The target is an ACT domain-containing protein from Intrasporangiaceae, and the sequence used may be just one domain of it.

Target sequence: MATRAFVVPGAAEGATVLEVRSRDRVGLLYDLGRCLAAAGLSVRSAHIATYAGQTLDTFYLTEPRGGQLSPGRVAATVAAVIDCCDG

The site lies mostly on strands. It offers hydrophobic side chains (F6, V8, V17, L56), charged ones (R4, E19, R21) and a polar and aromatic group (H47, Y51, Q54), with loop residues such as M1 and P9 alongside.

The binder is an antibody Fv, numbered sequentially along each chain. Its residues carry the label VH or VL, and unlabelled residues are the target's.

Starting design: VH: EVQLVESGGGLVQPGGSLRLSCAASGFDFDLYYMHWVRQAPGKGLEWVAYINPNSGVTSYADSVKGRFTISADTSKNTAYLQMNSLRAEDTAVYYCARSPPFPTETVKDYDGDAFDYWGQGTLVTVSS VL: DIQMTQSPSSLSASVGDRVTITCRASQSIDNYLAWYQQKPGKAPKLLIYSASSLQSGVPSRFSGSRSGTDFTLTISSLQPEDFATYYCQQVYSYPWTFGQGTKVEIK

Predicted complex (target, then binder):
Amino acid sequence: MATRAFVVPGAAEGATVLEVRSRDRVGLLYDLGRCLAAAGLSVRSAHIATYAGQTLDTFYLTEPRGGQLSPGRVAATVAAVIDCCDG
Amino acid sequence: EVQLVESGGGLVQPGGSLRLSCAASGFDFDLYYMHWVRQAPGKGLEWVAYINPNSGVTSYADSVKGRFTISADTSKNTAYLQMNSLRAEDTAVYYCARSPPFPTETVKDYDGDAFDYWGQGTLVTVSS
Amino acid sequence: DIQMTQSPSSLSASVGDRVTITCRASQSIDNYLAWYQQKPGKAPKLLIYSASSLQSGVPSRFSGSRSGTDFTLTISSLQPEDFATYYCQQVYSYPWTFGQGTKVEIK
């Protein structure tokens, strides 16, 4: 089962909303937090749900100075998150 | 048996409001994305709105943003579409549909997003 | 927004013919594409997900393929019950968008 991550446009004021779906594992949320921090992003908030060994997570992400992620950063972030979950 | 049943359609004047309901049964409602898709008479399909009933995250097509609100009541297994400031171009059959975020017996790949079940639709006519 | 350009808009074919419908995405959408069949007065029905995966209960004469941003639905041997309108849909990014549809008429 492959990880999927995608942006939900317009879902929040001043933040980029990222949905992440992955197989749950020990350390997954920690790895995601480190991955997002290494990408230079701030997590304003998150909603975490787990069902039958799978996760459905929603992250509210900002640039370090606040605000929506730039479009180029969005694509890079999606790719990095998938690699982090699957790696 | 998975079922989605829309209701609340009807005739309304421009500028009016309607609230559509989508009653879901046969599956764990808060594990599925819920969507509204509309089809104007003789026309193609247009995605309208999305809700993740677990997190409450929503998204809208530009054509309805600011006028329509999707919501869900997980205790009633029901999604809603509140439609305000209705226009003639909103005349359509409105379908609710679900999309699985996880593999199911019918959609077996995790990245297999699709509308695997649809309701039968409810007609909204916006006319003077 | 990602635009899906579907062709042809309509076609007529005989029972037993091979029918091909194409859909082009305005940008890369990976394999995040679904195909639906819709008969008059009915809701759409899922045929293909992930560009090429056949939905449970759908006859094996239906298949999907991808080449870059071009996607193809093929009906290998058209049957009378295949009279319908077919839609592609990208599910790569919101807003999710449909092609304009292809009406298949049986001669």

All structures and effects on binding described here come from computation, not from measurement.

## Design 1: VH Y33R and G112L

With VH Y33R and G112L, computed binding goes down relative to the start. VH Y33, in CDR-H1, packs against F6, R21 and L56. Arginine trades that packing for a salt bridge to E19 and brings its positive charge near R21, which may offset the gain. Position 112, in CDR-H3, makes no lasting contact as glycine or leucine.

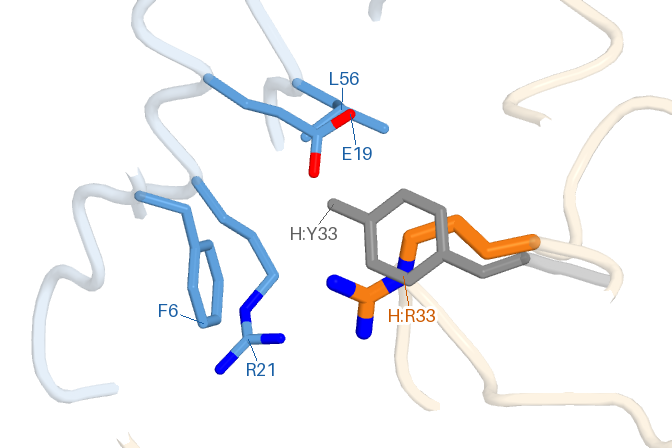
VH Y33R with target F6, E19, R21 and L56, showing the old side chain in gray, the new in orange and target residues in blue. These views use one predicted model apiece and draw its polar contacts as dashes; the text counts only contacts that most of the models share.

## Design 2: VH Y33R and N54D

Pairing VH Y33R with N54D also gives weaker predicted binding than the start. The arginine again bridges to E19, this time retaining contact with L56. In CDR-H2, VH N54 only grazes H47 and A49, whereas aspartate hydrogen-bonds to H47. These polar gains apparently fail to repay the tyrosine's lost packing on F6 and R21.

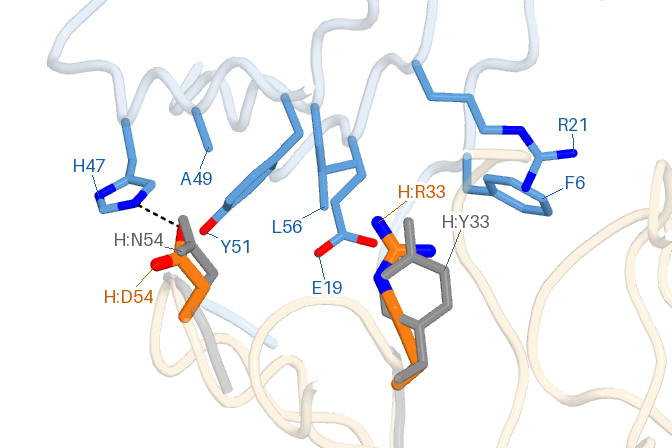
VH Y33R and N54D among target F6, E19, R21, H47 and L56.

## Design 3: VH S59F; VL Y32D, V91L and S93N

VH S59F with VL Y32D, V91L and S93N is computed to be strongly unfavorable. VH F59 lies against V8 and P9 but cannot make serine's hydrogen bond to the P9 backbone. VL D32 gains a salt bridge to R4, yet R4 loses its bridge to VH D113 and its hydrogen bonds to the backbone of VL 91 and 92. One new charge pair seems a poor substitute for that network.

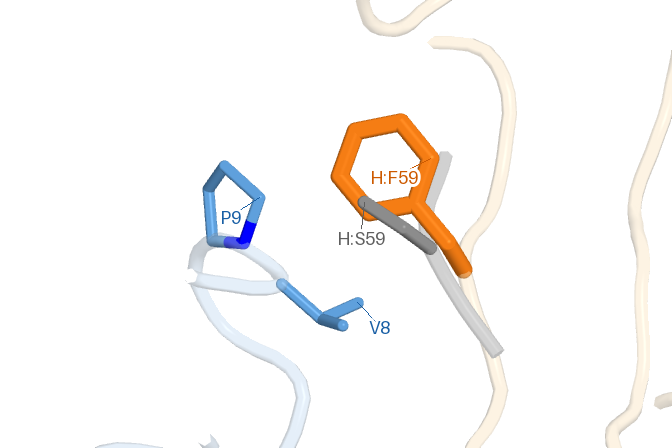
VH S59F beside target V8 and P9.

## Design 4: VH Y50L, S55R and S59G; VL Y32L

The variant carrying VH Y50L, S55R and S59G with VL Y32L is predicted to bind more weakly. CDR-H2 loses the hydrogen bonds from VH Y50 to E19 and VH S59 to P9, along with the packing of VH S55 on H47. VL L32 still meets R4. New contacts form around P9 and G10, but apparently do not compensate.

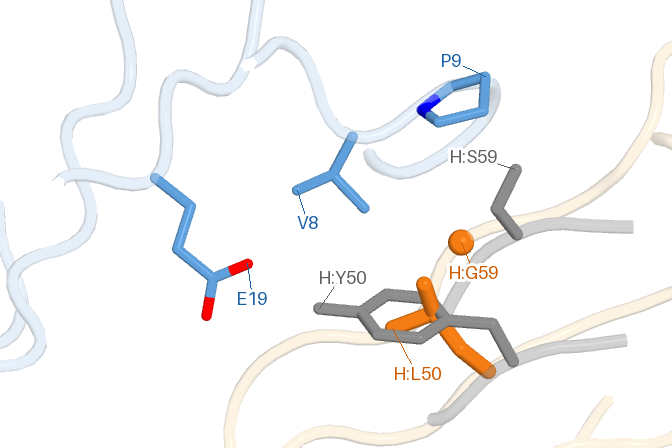
VH Y50L and S59G near target V8, P9 and E19.

## Design 5: VH L31Y, S55T and P100A; VL V91Y

Computed binding goes down with VH L31Y, S55T and P100A plus VL V91Y. The main contacts persist: VH 31 with Y51, VH 55 with H47, and the VL 91 backbone with R4. Elsewhere, VH N52 loses its hydrogen bond to E19 and VH P103 leaves M1, while other packing appears. The contacts point to no clear cause.

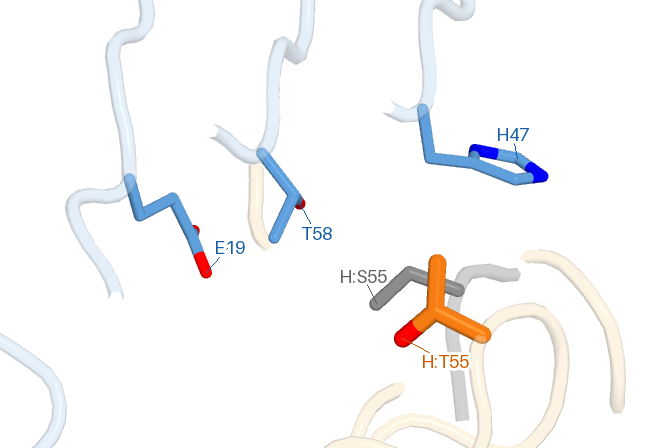
VH S55T with target E19, H47 and T58.

## Design 6: VH Y33W, V57P and S59L; VL V91N

Predicted binding is much weaker with VH Y33W, V57P and S59L and VL V91N, and the complex cannot be modelled reliably. All the replaced residues touch the target in the starting design, including VH V57 against V8 and V17. Proline could distort that strand and leucine removes the hydroxyl that bonds to P9, but these remain guesses.

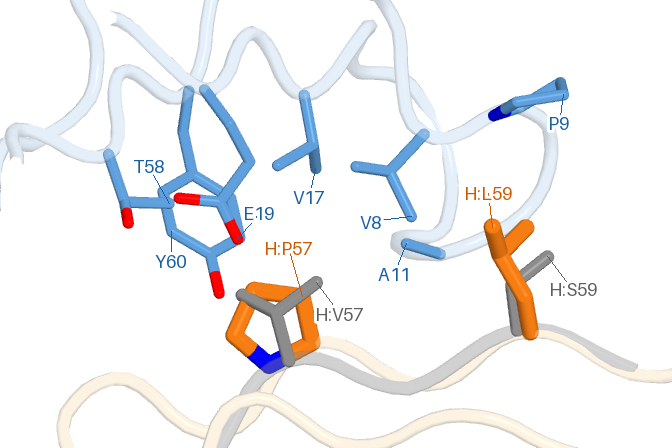
VH V57P and S59L near target V8, P9 and V17.

## Design 7: VH P101Q; VL Y32R

Together, VH P101Q and VL Y32R are computed to be highly unfavorable, leaving the binding arrangement uncertain. In the starting design, VH P101 packs on R21 and hydrogen-bonds to it through the backbone, while VL Y32 rests against R4. An arginine placed beside R4 could repel it, though the two mutations cannot be separated here.

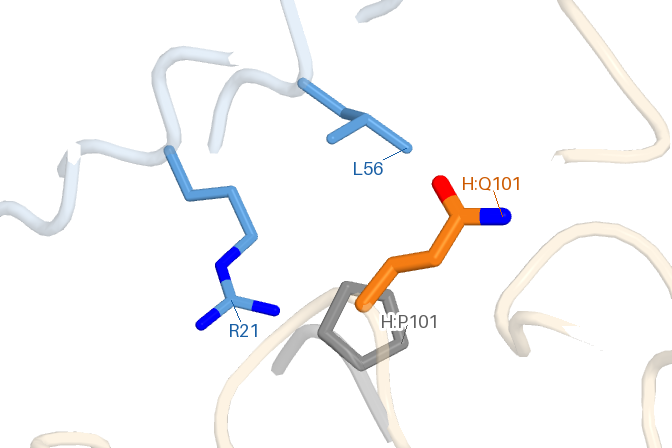
VH P101Q, overlaid on the earlier design's pose, with target R21 and L56.

## Design 8: VH N54D, P101Q, F102W and P103I

With VH N54D, P101Q, F102W and P103I, computed binding goes up. VH D54 hydrogen-bonds to H47, and VH Q101 exchanges proline's R21 contacts for packing on L56. Tryptophan extends the reach of VH 102 from Q54, T55 and L56 to A49, T50 and Y51. VH I103 makes a backbone hydrogen bond to Q54, where proline, which lacks an amide hydrogen, packed on M1.

A closer fit of CDR-H3 plausibly outweighs the lost contacts of VH N52 with E19 and VH V57 with V17, though no single mutation can take the credit. All four carry forward in the best design so far.

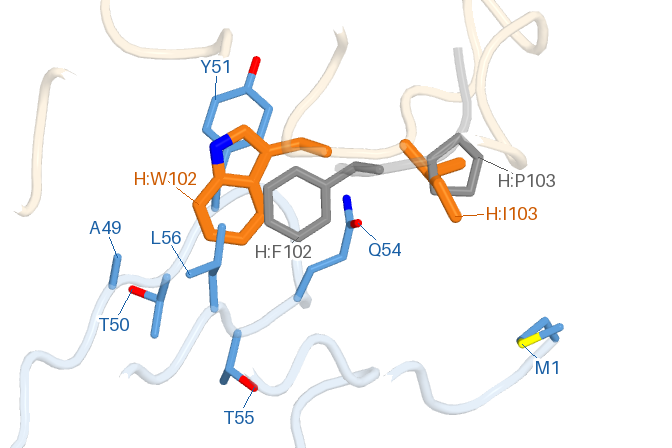
VH F102W and P103I with target M1, A49, Y51, Q54 and L56.

## Design 9: VH Y33D and P100N

Adding VH Y33D and P100N makes predicted binding far weaker than that of design 8. There, VH Y33 packs against and hydrogen-bonds to both E19 and R21. Aspartate forms a salt bridge to R21 but gives up E19, probably a poor exchange for a short acid beside an acidic target residue. VH 100 only brushes R21 either way.

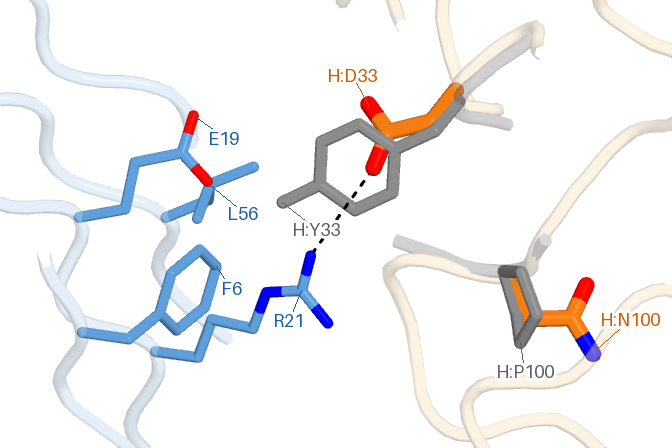
VH Y33D and P100N near target F6, E19, R21 and L56.

## Design 10: VH Y50E, N52Y, S59F and I103Q

VH Y50E, N52Y, S59F and I103Q send computed binding sharply down, and no dependable complex emerges. Glutamate puts a negative charge where VH Y50 hydrogen-bonds to E19, and phenylalanine removes the serine that bonds to P9. Either might contribute, but the new contacts are unknown.

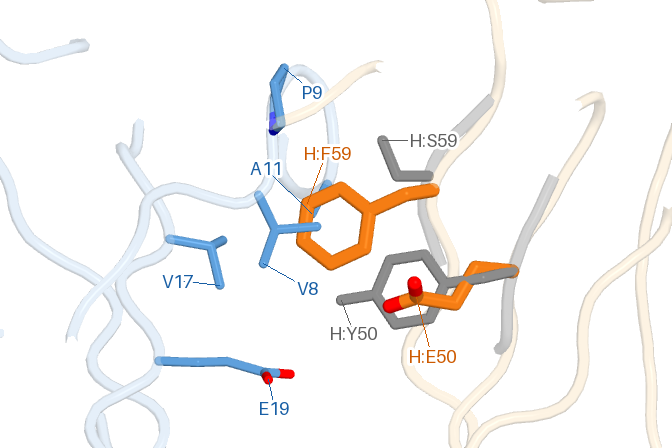
VH S59F and Y50E, overlaid on the earlier design's pose, with target V8, P9 and E19.

## Design 11: VH N52Y and D113E; VL N31V and Y92D

Combining VH N52Y and D113E with VL N31V and Y92D is computed to be very unfavorable, again without a trustworthy structure. In design 8, VH D113 bridges both R4 and R21, and the VL Y92 backbone bonds to R4. Glutamate preserves the charge, but its extra length may not suit that geometry. The bulk added at VH 52 is another candidate.

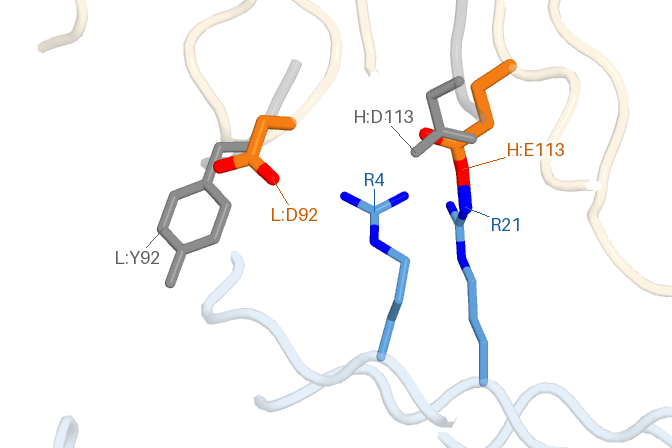
VH D113E and VL Y92D with target R4 and R21.

## Design 12: VH Y50M, N52D and D54N; VL Y32I

With VH Y50M, N52D and D54N and VL Y32I, the Fv is predicted to bind much more weakly. VH M50 loses tyrosine's hydrogen bond to E19, and VH D52 sets a negative charge close to that glutamate, probably repelling it. Returning VH 54 to asparagine gives up the hydrogen bond to H47. VL I32 still packs on R4.

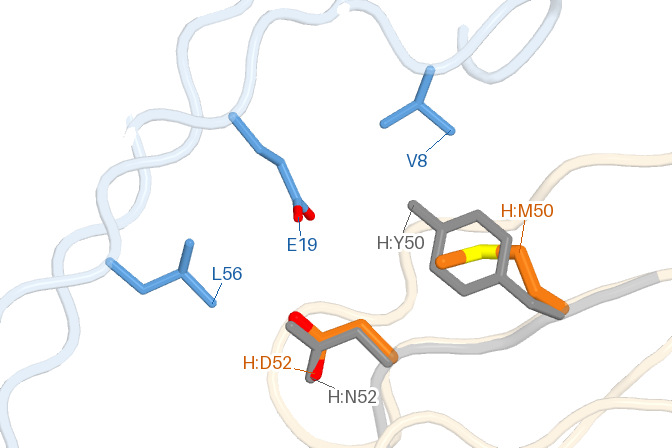
VH N52D and Y50M near target V8, E19 and L56.

## Design 13: VH Y50W and S59R; VL Y92R and Y94R

Computed binding goes down steeply for VH Y50W and S59R with VL Y92R and Y94R, and the Fv cannot be placed with confidence. The new arginines replace residues that contact P9 and R4. Positive charge is plausibly a poor match for both the nonpolar stretch around P9 and the positive R4.

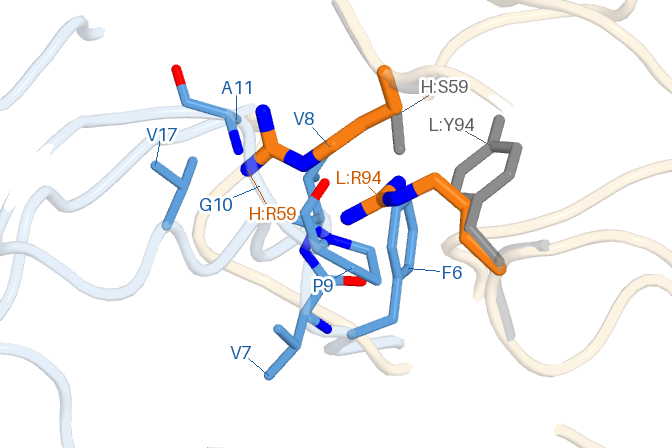
VL Y94R and VH S59R, overlaid on the earlier design's pose, with target F6, V8 and P9.

## Design 14: VH Y33R, Q101M, W102F and G112L

Predicted binding is stronger than in design 8 with VH Y33R, Q101M, W102F and G112L. VH R33 replaces tyrosine's hydrogen bonds with a salt bridge to E19, despite lying near R21. VH M101 keeps the L56 packing and restores the backbone hydrogen bond to R21. VH F102 retains all of tryptophan's partners except T50, and VH L112 packs on R21, which glycine did not contact.

VH Y33R and G112L together were unfavorable in design 1, where the leucine found no partner. Their value therefore seems to depend on the surrounding loops. These mutations carry forward, making this the best design so far.

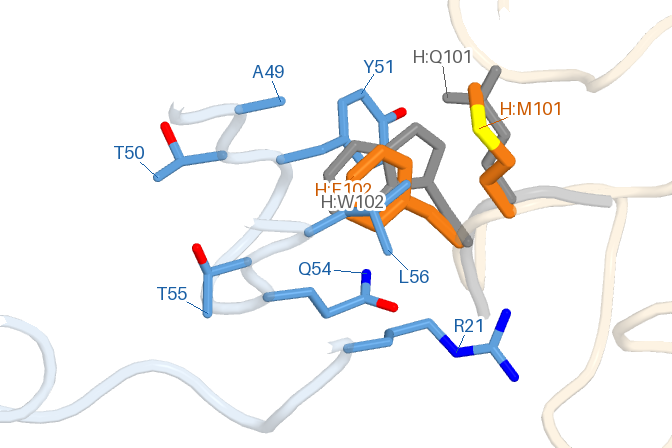
VH W102F and Q101M with target R21, A49, Y51, Q54 and L56.

## Design 15: VH Y50N and A114D

Adding VH Y50N and A114D gives a design predicted to bind more tightly than design 14. Asparagine gives up tyrosine's packing on V8 and hydrogen bond to E19, and VH 114 has no stable target contact before or after. The contacts do not explain this gain. Both mutations are kept in the best design so far.

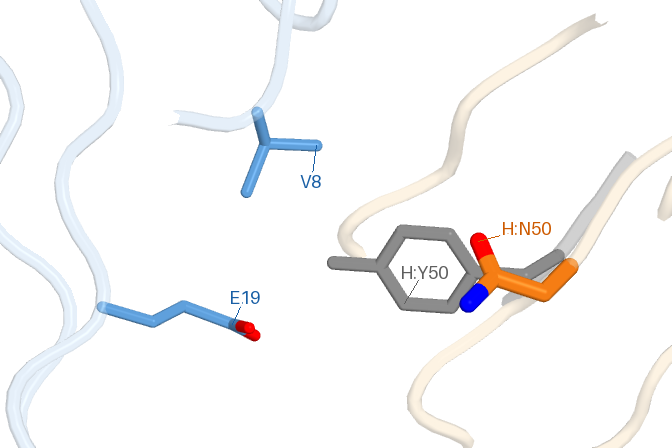
VH Y50N beside target V8 and E19.

## Design 16: VH R33H, V57I and D113N; VL Y94R

Against design 15, VH R33H, V57I and D113N with VL Y94R are computed to be strongly unfavorable, and the complex is unresolved. Histidine and asparagine remove the charges that pair with E19, R4 and R21, a likely cost. The other mutations alter side chains that pack against V8, V17 and P9.

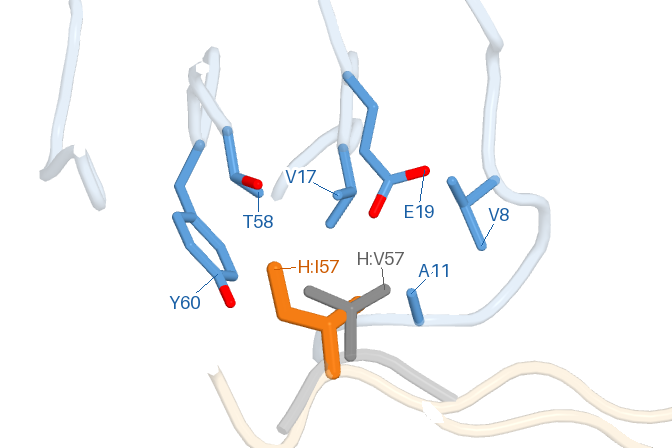
VH V57I, overlaid on the earlier design's pose, with target V8, V17 and E19.

## Design 17: VH R33K, N52L, D54A and L112Q

VH R33K, N52L, D54A and L112Q leave predicted binding far weaker, with no reliable model of the interface. Alanine cannot make aspartate's hydrogen bond to H47, and glutamine replaces the leucine lying on R21. Lysine keeps the positive charge but may not match arginine's reach to E19.

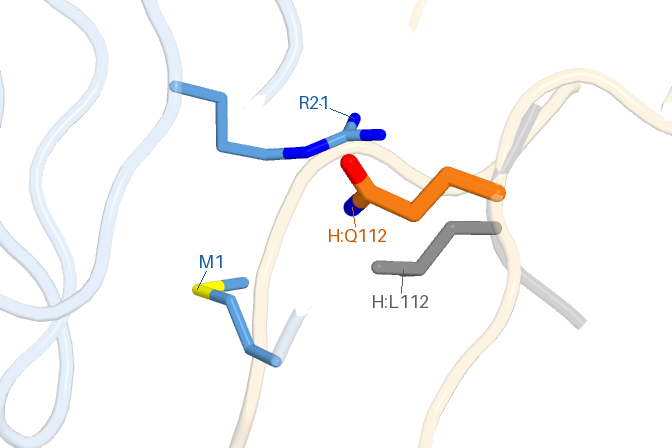
VH L112Q, overlaid on the earlier design's pose, with target M1 and R21.

## Design 18: VH S55T; VL Y32S

With VH S55T and VL Y32S, computed binding goes down markedly. Threonine packs on H47 as serine does, but VL S32 scarcely reaches R4, where tyrosine provided a broad surface. VH V57, M101 and F102 also lose contacts with V17, R21 and T55, respectively. Uncovering R4 may loosen the interface, although VH S55T also appeared in the unfavorable design 5.

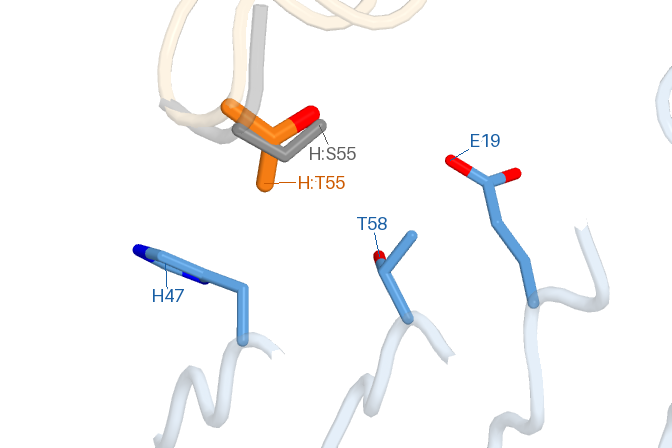
VH S55T alongside target E19, H47 and T58.

## What the predictions favor

Design 15 is the best overall, with a confidently modelled interface and much stronger predicted binding than the start. It carries VH Y33R, Y50N, N54D, P101M, P103I, G112L and A114D, with VL unchanged.

Final design: VH: EVQLVESGGGLVQPGGSLRLSCAASGFDFDLYRMHWVRQAPGKGLEWVANINPDSGVTSYADSVKGRFTISADTSKNTAYLQMNSLRAEDTAVYYCARSPMFITETVKDYDLDDFDYWGQGTLVTVSS VL: DIQMTQSPSSLSASVGDRVTITCRASQSIDNYLAWYQQKPGKAPKLLIYSASSLQSGVPSRFSGSRSGTDFTLTISSLQPEDFATYYCQQVYSYPWTFGQGTKVEIK

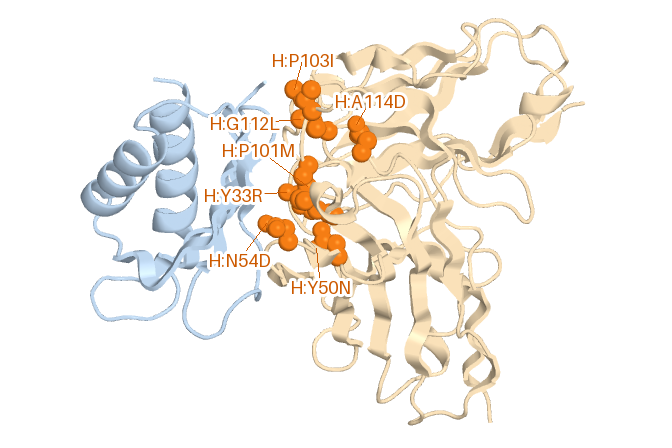
The final complex, with the target pale blue, the binder pale orange and side chains that differ from the start as orange spheres.

Because mutations came in groups, these preferences describe combinations. Around R4 and R21, the predictions favor aspartate at VH 113 to bridge both arginines, tyrosine at VL 32 to cover R4, and the backbone hydrogen bonds of VL 91 and 92. Arginine at VH 33 suits E19 in the remodelled interface, where leucine at VH 112 packs on R21. Aspartate at VH 54 supplies a hydrogen bond to H47.

Along Y51 to L56, they favor methionine, phenylalanine and isoleucine at VH 101 to 103, combining hydrophobic packing with backbone hydrogen bonds. The patch of F6, V8, P9 and V17 takes nonpolar or aromatic partners at VH 57, VL 94 and VL 96.

Avoid acids near E19, arginines facing R4 or the P9 patch, and replacements for VL Y32 or VH S59, since every design with one of these has weaker predicted binding. An added salt bridge is not enough if it costs the packing and hydrogen bonds around it.